# Side-chain replacements in a minibinder against a GMP phosphodiesterase delta subunit domain

Exposed β-strands pose a double chemical problem. A binder must line up its backbone to hydrogen-bond with them, while its side chains must suit a surface where hydrophobic and charged groups lie close together. Here that surface belongs to a eukaryotic GMP phosphodiesterase delta subunit domain-containing protein, and the design is a 68-residue minibinder.

Target sequence: MSTSTYPENITPEYVSQLTEATSTFLCPLSANVYGIEFVYFKVRDLESGMVLFEVQSEEDSVSEPPQDDSFRTVKYQLGPDFLKLKALGSTIDFLVGPREVRNFRMIERHYFRNVLLKSFDFNLDFCIPNTRNSWEVIYEIPELPADLEQLMIESPWETKSDSFYFVQNQLIMHNKAEYNYSDLS

Starting binder: MRRRRLRVRLNVLYRDPRGRRRQIPLEFEADADEPTVVTFYYEDDDGDLYEVIVEYNGGIPIYLRRVR

Computed backbone of the complex, before any changes:
């Protein structure tokens, strides 16, 4: 089965050389041996301060993590004006299990077809075991040539991202997203 | 085990028929373990009425249609 075998030794350097979004996930859900669970997300436009998206978990934890890949790939319908924003502030709260987490690193790469648009690389040195941690990062939106932006607007779901999460340079989570910048109607 | 419930707040960005950039504030509850589909009807202060369908599954697929 294509999902029963995963590459070994996926490193930050390996994923930083990729020229397009992966076709499959590079790690299983069971790779998250630290019990990391995201419980709060907020995204705001830094220029205006407008909160675009906020998700709050109403419970501190789930006794069991999700068991299938359906939540590892998501779709964002954003409209063309999203490409005109300059920077997004992202706040992520997450729970950590009994193992301490060192060098928690997220590399998120955005592509249009086989063109790398931007690579984000965020690092958090240490998370205390059995705590709720908060992480704030800034996504600077790249200035793209107008022709490329227009093609992206005209090409729903062909803009894609991979988010790779590492602890001490070992891949523990991999999420994927697809983006639609067409007009919302 | 109880399903993890989420409270989601969105500001949906759109352009009105006059080209102005505007937003629709939405709030709903969702499940972390399965997709949630909600439909809203929003009338702006110019009287334009929108049907807003949100298919929340960890991302924010939104379908907006002006209905009058």
């Amino acid at each position: 089965m294509s999902t029963s075998t995963y590459p070994e030794n996926i490193t930050p350097e390996y994923v930083s050389q990729l020229t397009e979004a992966t076709s499959t996930f590079l790690c299983p859900l069971s790779a998250n041996v630290y019990g990391i669970e995201f419980v709060y997300f907020k995204v705001r436009d830094l220029e205006s301060g407008m909160v675009l998206f906020e998700v709050q978990s109403e419970e501190d934890s789930v006794s069991e993590p999700p068991q299938d890949d359906s939540f590892r790939t998501v779709k964002y319908q954003l409209g063309p004006d999203f490409l005109k924003l300059k920077a997004l502030g992202s706040t992520i709260d997450f729970l950590v299990g009994p193992r301490e987490v060192r060098n928690f690193r997220m590399i998120e790469r955005h592509y249009f077809r086989n063109v790398l648009l931007k690579s984000f690389d965020f690092n958090l040195d240490f998370c205390i075991p059995n705590t709720r941690n908060s992480w704030e990062v800034i996504y600077e939106i790249p200035e793209l040539p107008a022709d490329l932006e227009q093609l992206m607007i005209e090409s729903p779901w062909e803009t894609k991202s991979d988010s790779f999460y590492f602890v001490q340079n070992q891949l523990i989570m991999h999420n994927k997203a697809e983006y639609n910048y067409s007009d919302l109607s | 085990m109880r399903r993890r419930r989420l409270r989601v707040r969105l500001n949906v960005l759109y352009r009105d028929p006059r080209g102005r950039r505007r937003q629709i504030p939405l709030e709903f509850e969702a499940d972390a373990d399965e997709p949630t589909v909600v439909t809203f009807y929003y009338e702006d202060d110019d009287g334009d009425l929108y049907e807003v369908i949100v298919e929340y599954n960890g991302g924010i697929p939104i379908y907006l249609r002006r209905v009058r």

The binder's first strand runs along target residues Met50 to Glu58, and its fifth pairs with target Lys75 and Gln77. All structures are computed, so read every effect on binding as a prediction rather than a measurement. Each round modifies the current lead, initially the starting binder, and is judged against it.

## Round 1: Arg7→Pro

Binder Arg7, in the first strand, pairs with the backbone of target Gln56 and forms a salt bridge with Glu58. If you make Arg7→Pro, predicted binding drops sharply.

The variant has no reliable placement on the target. Proline lacks an amide hydrogen and restricts the backbone, so it probably disrupts strand pairing. Arg7 stays.

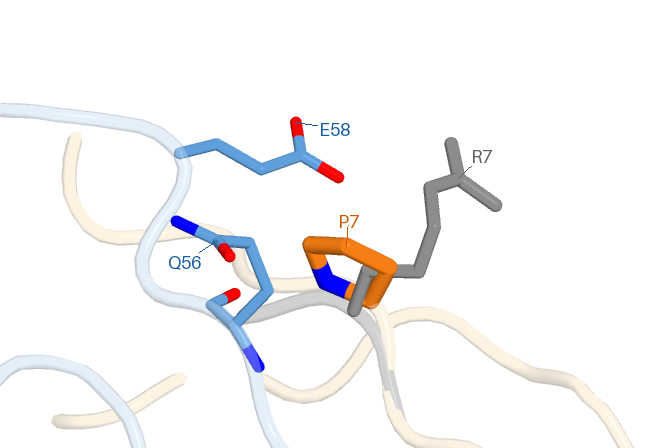
Arg7→Pro laid onto the earlier design's pose near target Gln56 and Glu58, with the old side chain gray, the new one orange and target residues blue. Each close-up shows one of several predicted models, with close polar atoms joined by dashes; some don't hold up in repeat predictions, and the text doesn't count them.

## Round 2: Leu13→Tyr

Farther along that strand, binder Leu13 rests against target Met50. Consider Leu13→Tyr, which is predicted to weaken binding.

No trustworthy bound arrangement emerges, leaving the new contacts unknown. A rigid aromatic ring may fit this spot less well than leucine, which is retained.

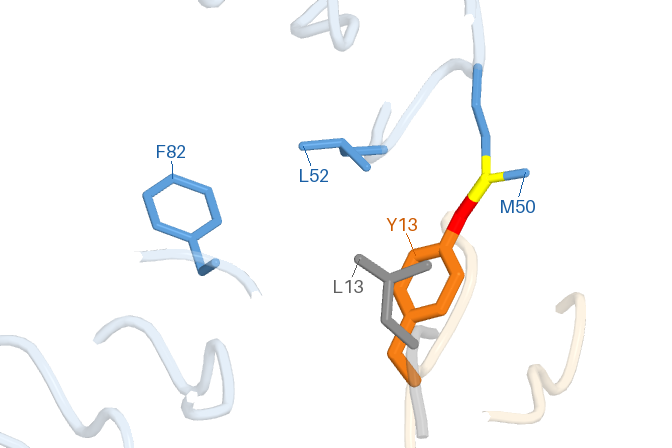
Leu13→Tyr beside target Met50, Leu52 and Phe82.

## Round 3: Arg9→Phe and Leu10→Val

In the first strand, binder Arg9 pairs with the backbone of target Glu54, and binder Leu10 touches target Phe53. The computed verdict on Arg9→Phe with Leu10→Val: probably a better binder.

Phe9 keeps the pairing and adds contact with target Val51, while Val10 only grazes Leu52 and Phe53. Binder Leu64 gains backbone pairing with target Leu184, and Arg7 loses its salt bridge. Covering hydrophobic Val51 may help, though neither replacement is tested alone. Both enter the current lead.

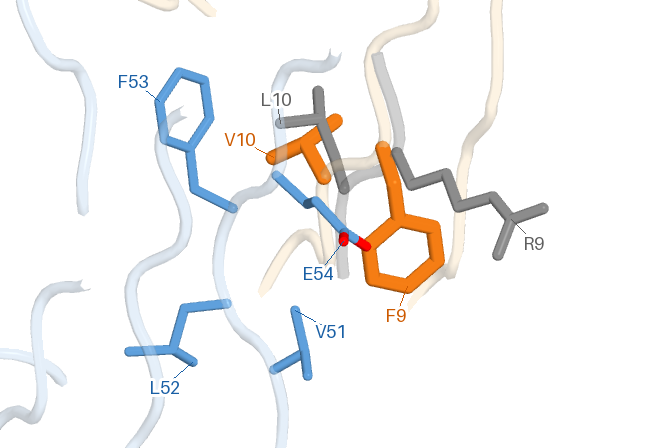
Arg9→Phe and Leu10→Val with target Val51, Leu52, Phe53 and Glu54.

## Round 4: Asn11→Val

Binder Asn11 lies against target Met50 and Leu52 and pairs with the latter's backbone. If you make Asn11→Val, modelled binding goes down.

Val11 keeps only the backbone pairing. Binder Leu13 also loses contact with target Met50, as does binder Ile62 with target Gln77. Valine generally suits strands, but its branched shape apparently cannot reproduce asparagine's fit here. Asn11 stays.

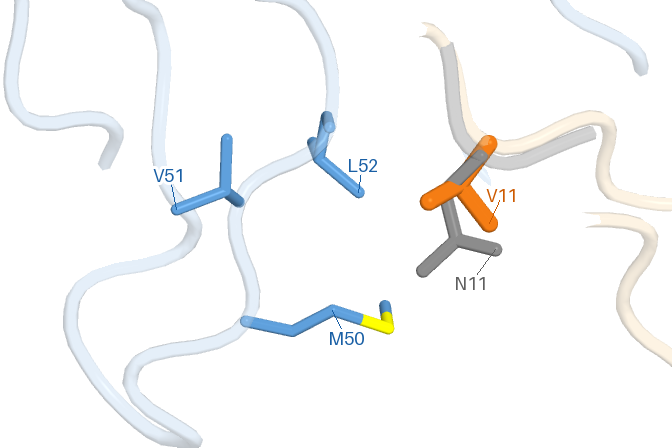
Asn11→Val near target Met50, Val51 and Leu52.

## Round 5: Leu6→Val and Ile60→Arg

Binder Leu6 touches target Val55 and Ser57. In the fifth strand, binder Ile60 sits against target Phe53 and pairs with Lys75 and Gln77. Consider Leu6→Val with Ile60→Arg, a combination expected to worsen binding.

Val6 keeps its neighbors and adds target Gln56, whereas Arg60 exchanges the former contacts for target Val74. Lost fifth-strand pairing is the likelier cause, although the effects cannot be separated. Neither replacement is kept.

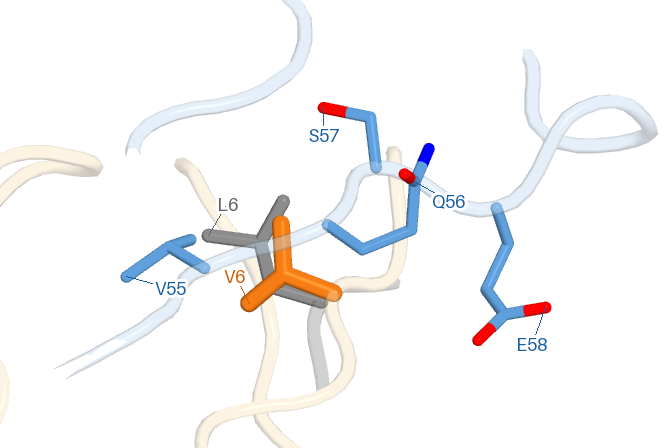
Leu6→Val alongside target Val55, Gln56, Ser57 and Glu58.

## Round 6: Leu64→Trp

Binder Leu64, in the fifth strand, leans on target Leu184 and makes backbone hydrogen bonds with it and Ser185. The prediction for Leu64→Trp: probably a neutral change.

Trp64 merely brushes target Asp183, and binder Ile62 loses its packing against target Gln77. Contacts at the target chain's end may contribute little, perhaps because termini are often mobile. The current lead is unchanged.

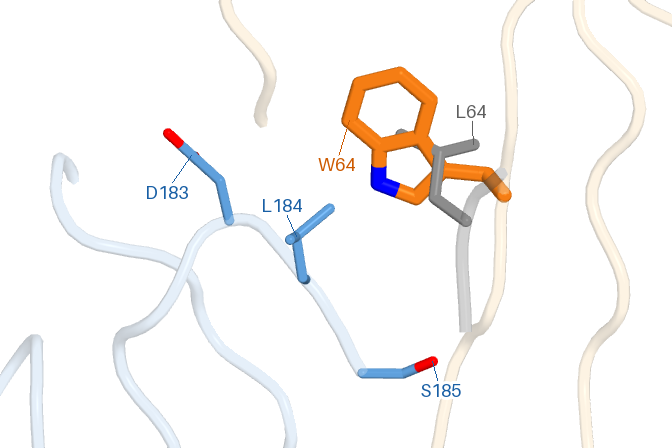
Leu64→Trp near target Asp183, Leu184 and Ser185.

## Round 7: Val8→Phe and Phe9→Val

Midway along the first strand, binder Val8 touches target Val55, while binder Phe9 covers target Val51 and pairs with Glu54. If you swap them through Val8→Phe and Phe9→Val, predicted binding falls steeply.

The complex cannot be modelled with confidence. Adjacent strand side chains point in opposite directions, so the swap moves bulk to the other face. Crowding at position 8, lost coverage of Val51, or both could be responsible. The swap is dropped.

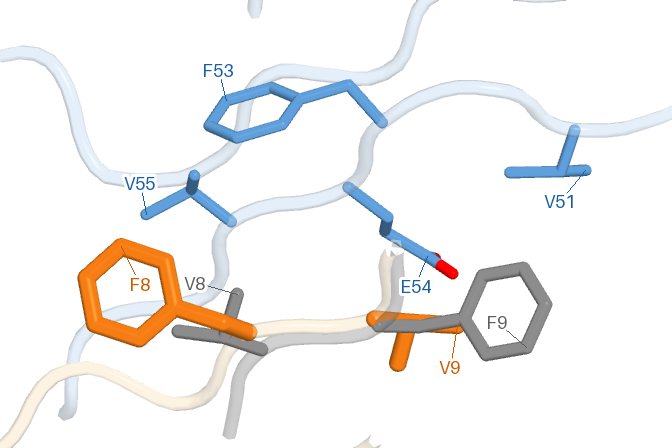
Val8→Phe and Phe9→Val with target Val51, Phe53, Glu54 and Val55.

## Round 8: Arg21→Leu

In the second strand, binder Arg21 lies against target Asp81 and forms a salt bridge with it. Consider Arg21→Leu, which is expected to leave binding about the same.

Leu21 still touches Asp81, without the charge pairing. Binder Ile62 trades packing for a hydrogen bond to target Gln77, and binder Arg4 loses its hydrogen bond to target Ser57. The bridge seems dispensable, perhaps because water competes for these charges. The current lead keeps Arg21.

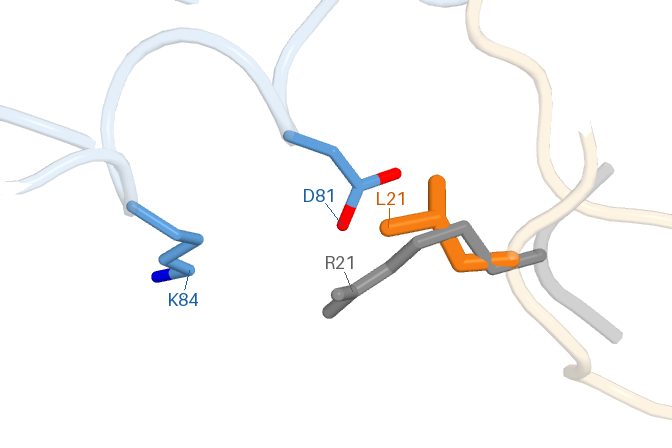
Arg21→Leu beside target Asp81 and Lys84.

## Round 9: Leu64→Tyr

Binder Leu64 still contacts target Leu184 and hydrogen-bonds to the backbone there and at Ser185. The computed verdict on Leu64→Tyr: probably little change in binding.

Tyr64 scarcely reaches either residue, and binder Arg4 loses its hydrogen bond to target Ser57. As with tryptophan, loosening these terminal contacts appears to cost little. Leu64 stays.

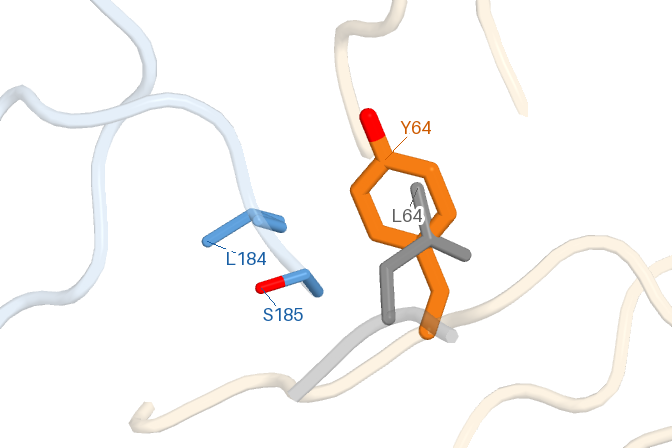
Leu64→Tyr near target Leu184 and Ser185.

## Round 10: Leu6→Gln and Asn57→Met

Binder Leu6 rests on target Val55 and Ser57, while Asn57, in a binder loop, only skims target Ser70, Phe71 and Val74. If you make Leu6→Gln and Asn57→Met, predicted binding goes up.

Gln6 preserves the packing and hydrogen-bonds to target Ser57, and Met57 settles against target Ser70 and Phe71. Binder Arg4 gains packing with target Glu37 but loses its bond to Ser57. Binder Tyr56 leaves target Val55, and Leu64 loses backbone pairing with target Leu184. Either the new polar bond or methionine's hydrophobic reach might outweigh those losses. Both replacements join the current lead.

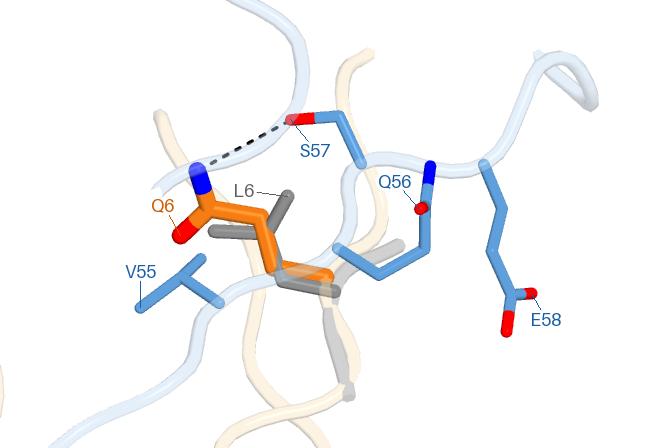
Leu6→Gln with target Val55, Gln56, Ser57 and Glu58.

## Round 11: Arg4→Asn and Tyr14→Ile

Arg4, in the binder's opening loop, forms a salt bridge with target Glu37 and touches Ser57. Binder Tyr14, in the first strand, grazes target Leu184. Consider Arg4→Asn with Tyr14→Ile, which together lower modelled binding.

Asn4 only brushes target Ser61, Val62 and Ser63, and binder Met57 leaves target Ser70. Ile14 now meets Leu184, and binder Gln23 reaches target Met50. The lost salt bridge plausibly outweighs these gains, though its effect is not isolated. Both replacements are set aside.

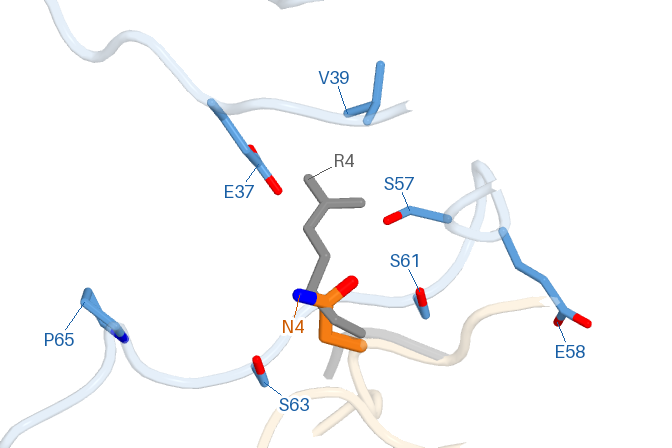
Arg4→Asn amid target residues including Glu37, Ser57, Ser61 and Ser63.

## Round 12: Val8→Phe and Pro61→Ile

Binder Val8 contacts target Val55, and Pro61, in the binder's fifth strand, has only glancing contact with target Lys75 and Gln77. The prediction for Val8→Phe with Pro61→Ile: probably a much worse binder.

No dependable placement is found. Both variants carrying Phe8 fare badly, suggesting limited room there, but each includes another replacement that could contribute. The current lead stands.

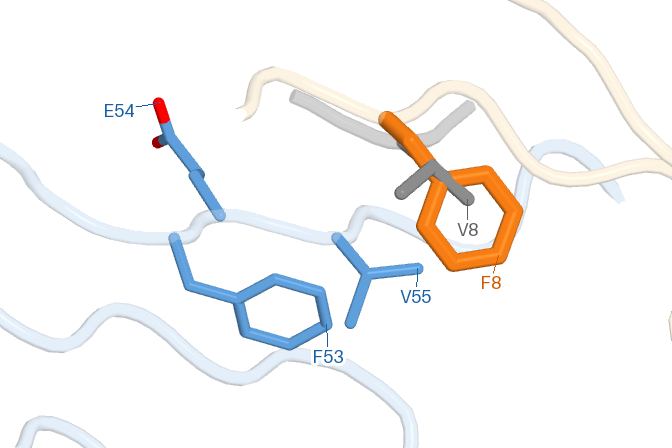
Val8→Phe beside target Phe53, Glu54 and Val55.

## Round 13: Pro61→Gln

Binder Pro61, hardly engaging target Lys75 and Gln77, now changes alone. If you make Pro61→Gln, predicted binding rises greatly.

Gln61 fits against target Lys75, Gln77 and Trp157. Neighboring binder Ile62 gains backbone hydrogen bonding with Gln77 and contact with target Leu184. Farther away, binder Glu29 no longer sits near the like-charged target Glu58, while Arg4 and Arg21 lose some packing. Removing proline probably lets the fifth strand pair more fully, while the longer side chain reaches more surface. This becomes the current lead.

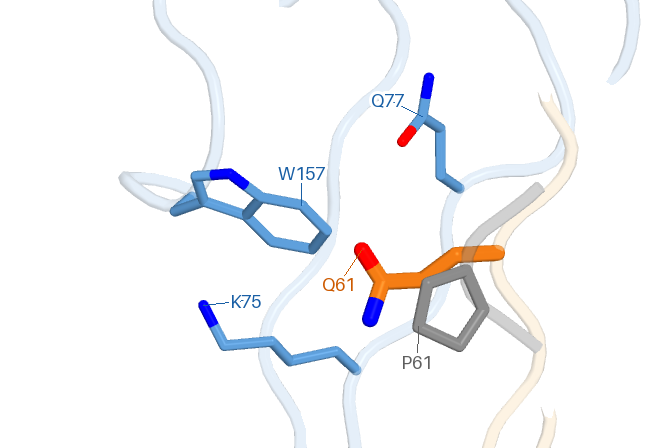
Pro61→Gln with target Lys75, Gln77 and Trp157.

## Round 14: Gly59→Asp

Binder Gly59, in the loop before the fifth strand, lightly touches target Val74, Lys75 and Tyr76. Consider Gly59→Asp, which is predicted to weaken binding severely.

Asp59 presses against Val74 and Lys75, and binder Met1, Arg2 and Arg21 gain contacts. However, binder Gln6 loses its hold on target Ser57, and binder Tyr56 leaves target Phe53. Glycine may permit a turn or close approach that aspartate distorts, shifting the wider interface. Gly59 stays.

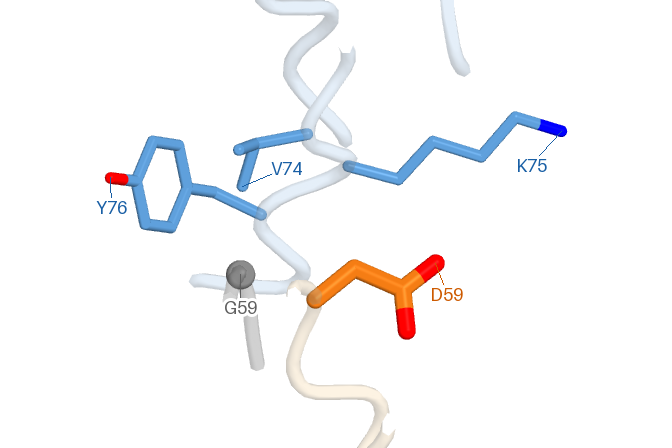
Gly59→Asp near target Val74, Lys75 and Tyr76.

## Round 15: Arg7→Glu and Leu13→Phe

Binder Arg7 pairs with the backbone of target Gln56, and binder Leu13 nestles against target Met50 and Leu52. The computed verdict on Arg7→Glu with Leu13→Phe: probably a far weaker binder.

Both new residues retain those contacts, and binder Gln23 reaches Met50. Yet binder Asn11 loses its packing against Met50 and Leu52, as does Gln61 against target Gln77. Glu7 may be repelled by target Glu54 and Glu58, or a ring at position 13 may fit poorly, as tyrosine suggests. Neither is kept.

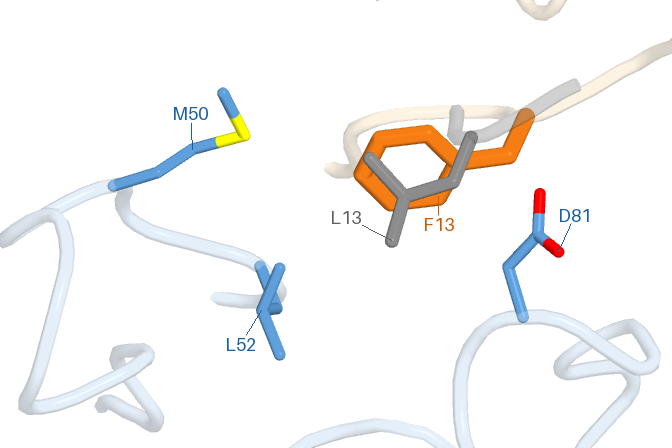
Leu13→Phe with target Met50, Leu52 and Asp81.

## Round 16: Arg5→His and Leu64→Lys

Binder Arg5 meets target Glu58, and binder Leu64 meets target Leu184, each through packing and backbone pairing. If you make Arg5→His and Leu64→Lys, predicted binding goes down.

His5 keeps only the pairing. Lys64 still touches Leu184 but hydrogen-bonds to target Ser185 instead. Binder Gln61 and Ile62 loosen their hold on target Gln77, and Asn11 leaves target Met50. Since position 64 tolerates aromatic replacements, losing arginine beside an acidic residue is a plausible cause, although lysine may also contribute. Neither is carried forward.

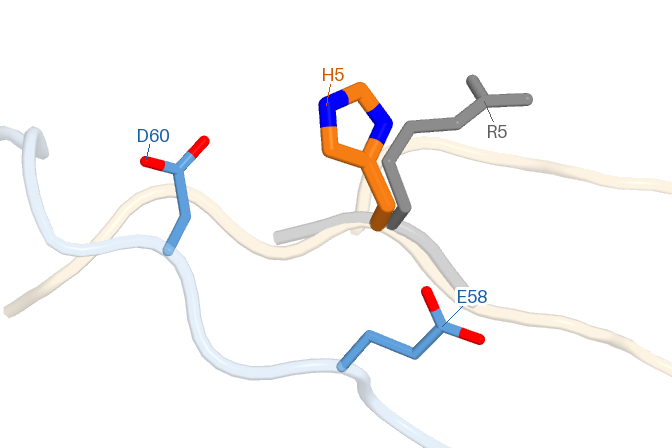
Arg5→His beside target Glu58 and Asp60.

## The resulting design

The best design overall comes from round 13 and carries Leu6→Gln, Arg9→Phe, Leu10→Val, Asn57→Met and Pro61→Gln. Its interface is modelled with confidence, and it is predicted to bind far better than the starting binder.

Final binder: MRRRRQRVFVNVLYRDPRGRRRQIPLEFEADADEPTVVTFYYEDDDGDLYEVIVEYMGGIQIYLRRVR

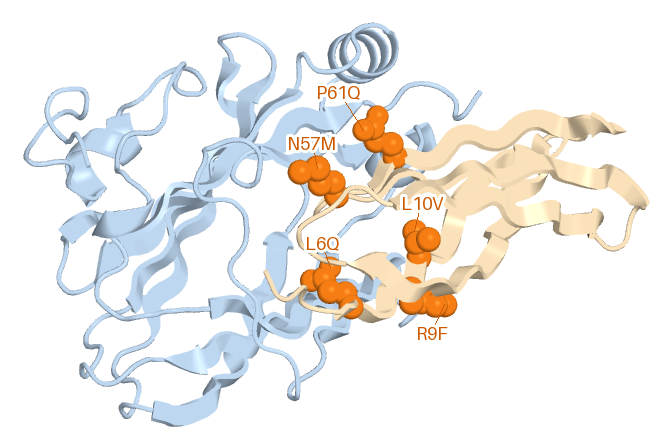
The whole final complex, with the target pale blue, the binder pale orange and side chains that differ from the start as orange spheres.

## What this target wants from a binder

The predictions favor backbone pairing from binder positions 5, 7, 9 and 11 to target Glu58, Gln56, Glu54 and Leu52, and from positions 60 and 62 to the target strand bearing Lys75 and Gln77. Glutamine in place of proline at 61 is the only gain traced to a single replacement.

On the binder, they also favor asparagine at 11, leucine at 13 and glycine at 59. Paired replacements give less certain support for arginines at 4, 5 and 7 near the target's glutamates, glutamine at 6, and a small valine at 8. The same caution applies to hydrophobic Phe9, Met57 and Ile60, which cover target Val51, Phe71 and Phe53 respectively. Positions 21 and 64 appear more tolerant.

The predictions argue against proline within the paired strands, aromatic rings at 13 and probably 8, aspartate at 59, and possibly negative charge at 7. They tend to reward added side-chain contact when both binder strands stay seated on the target.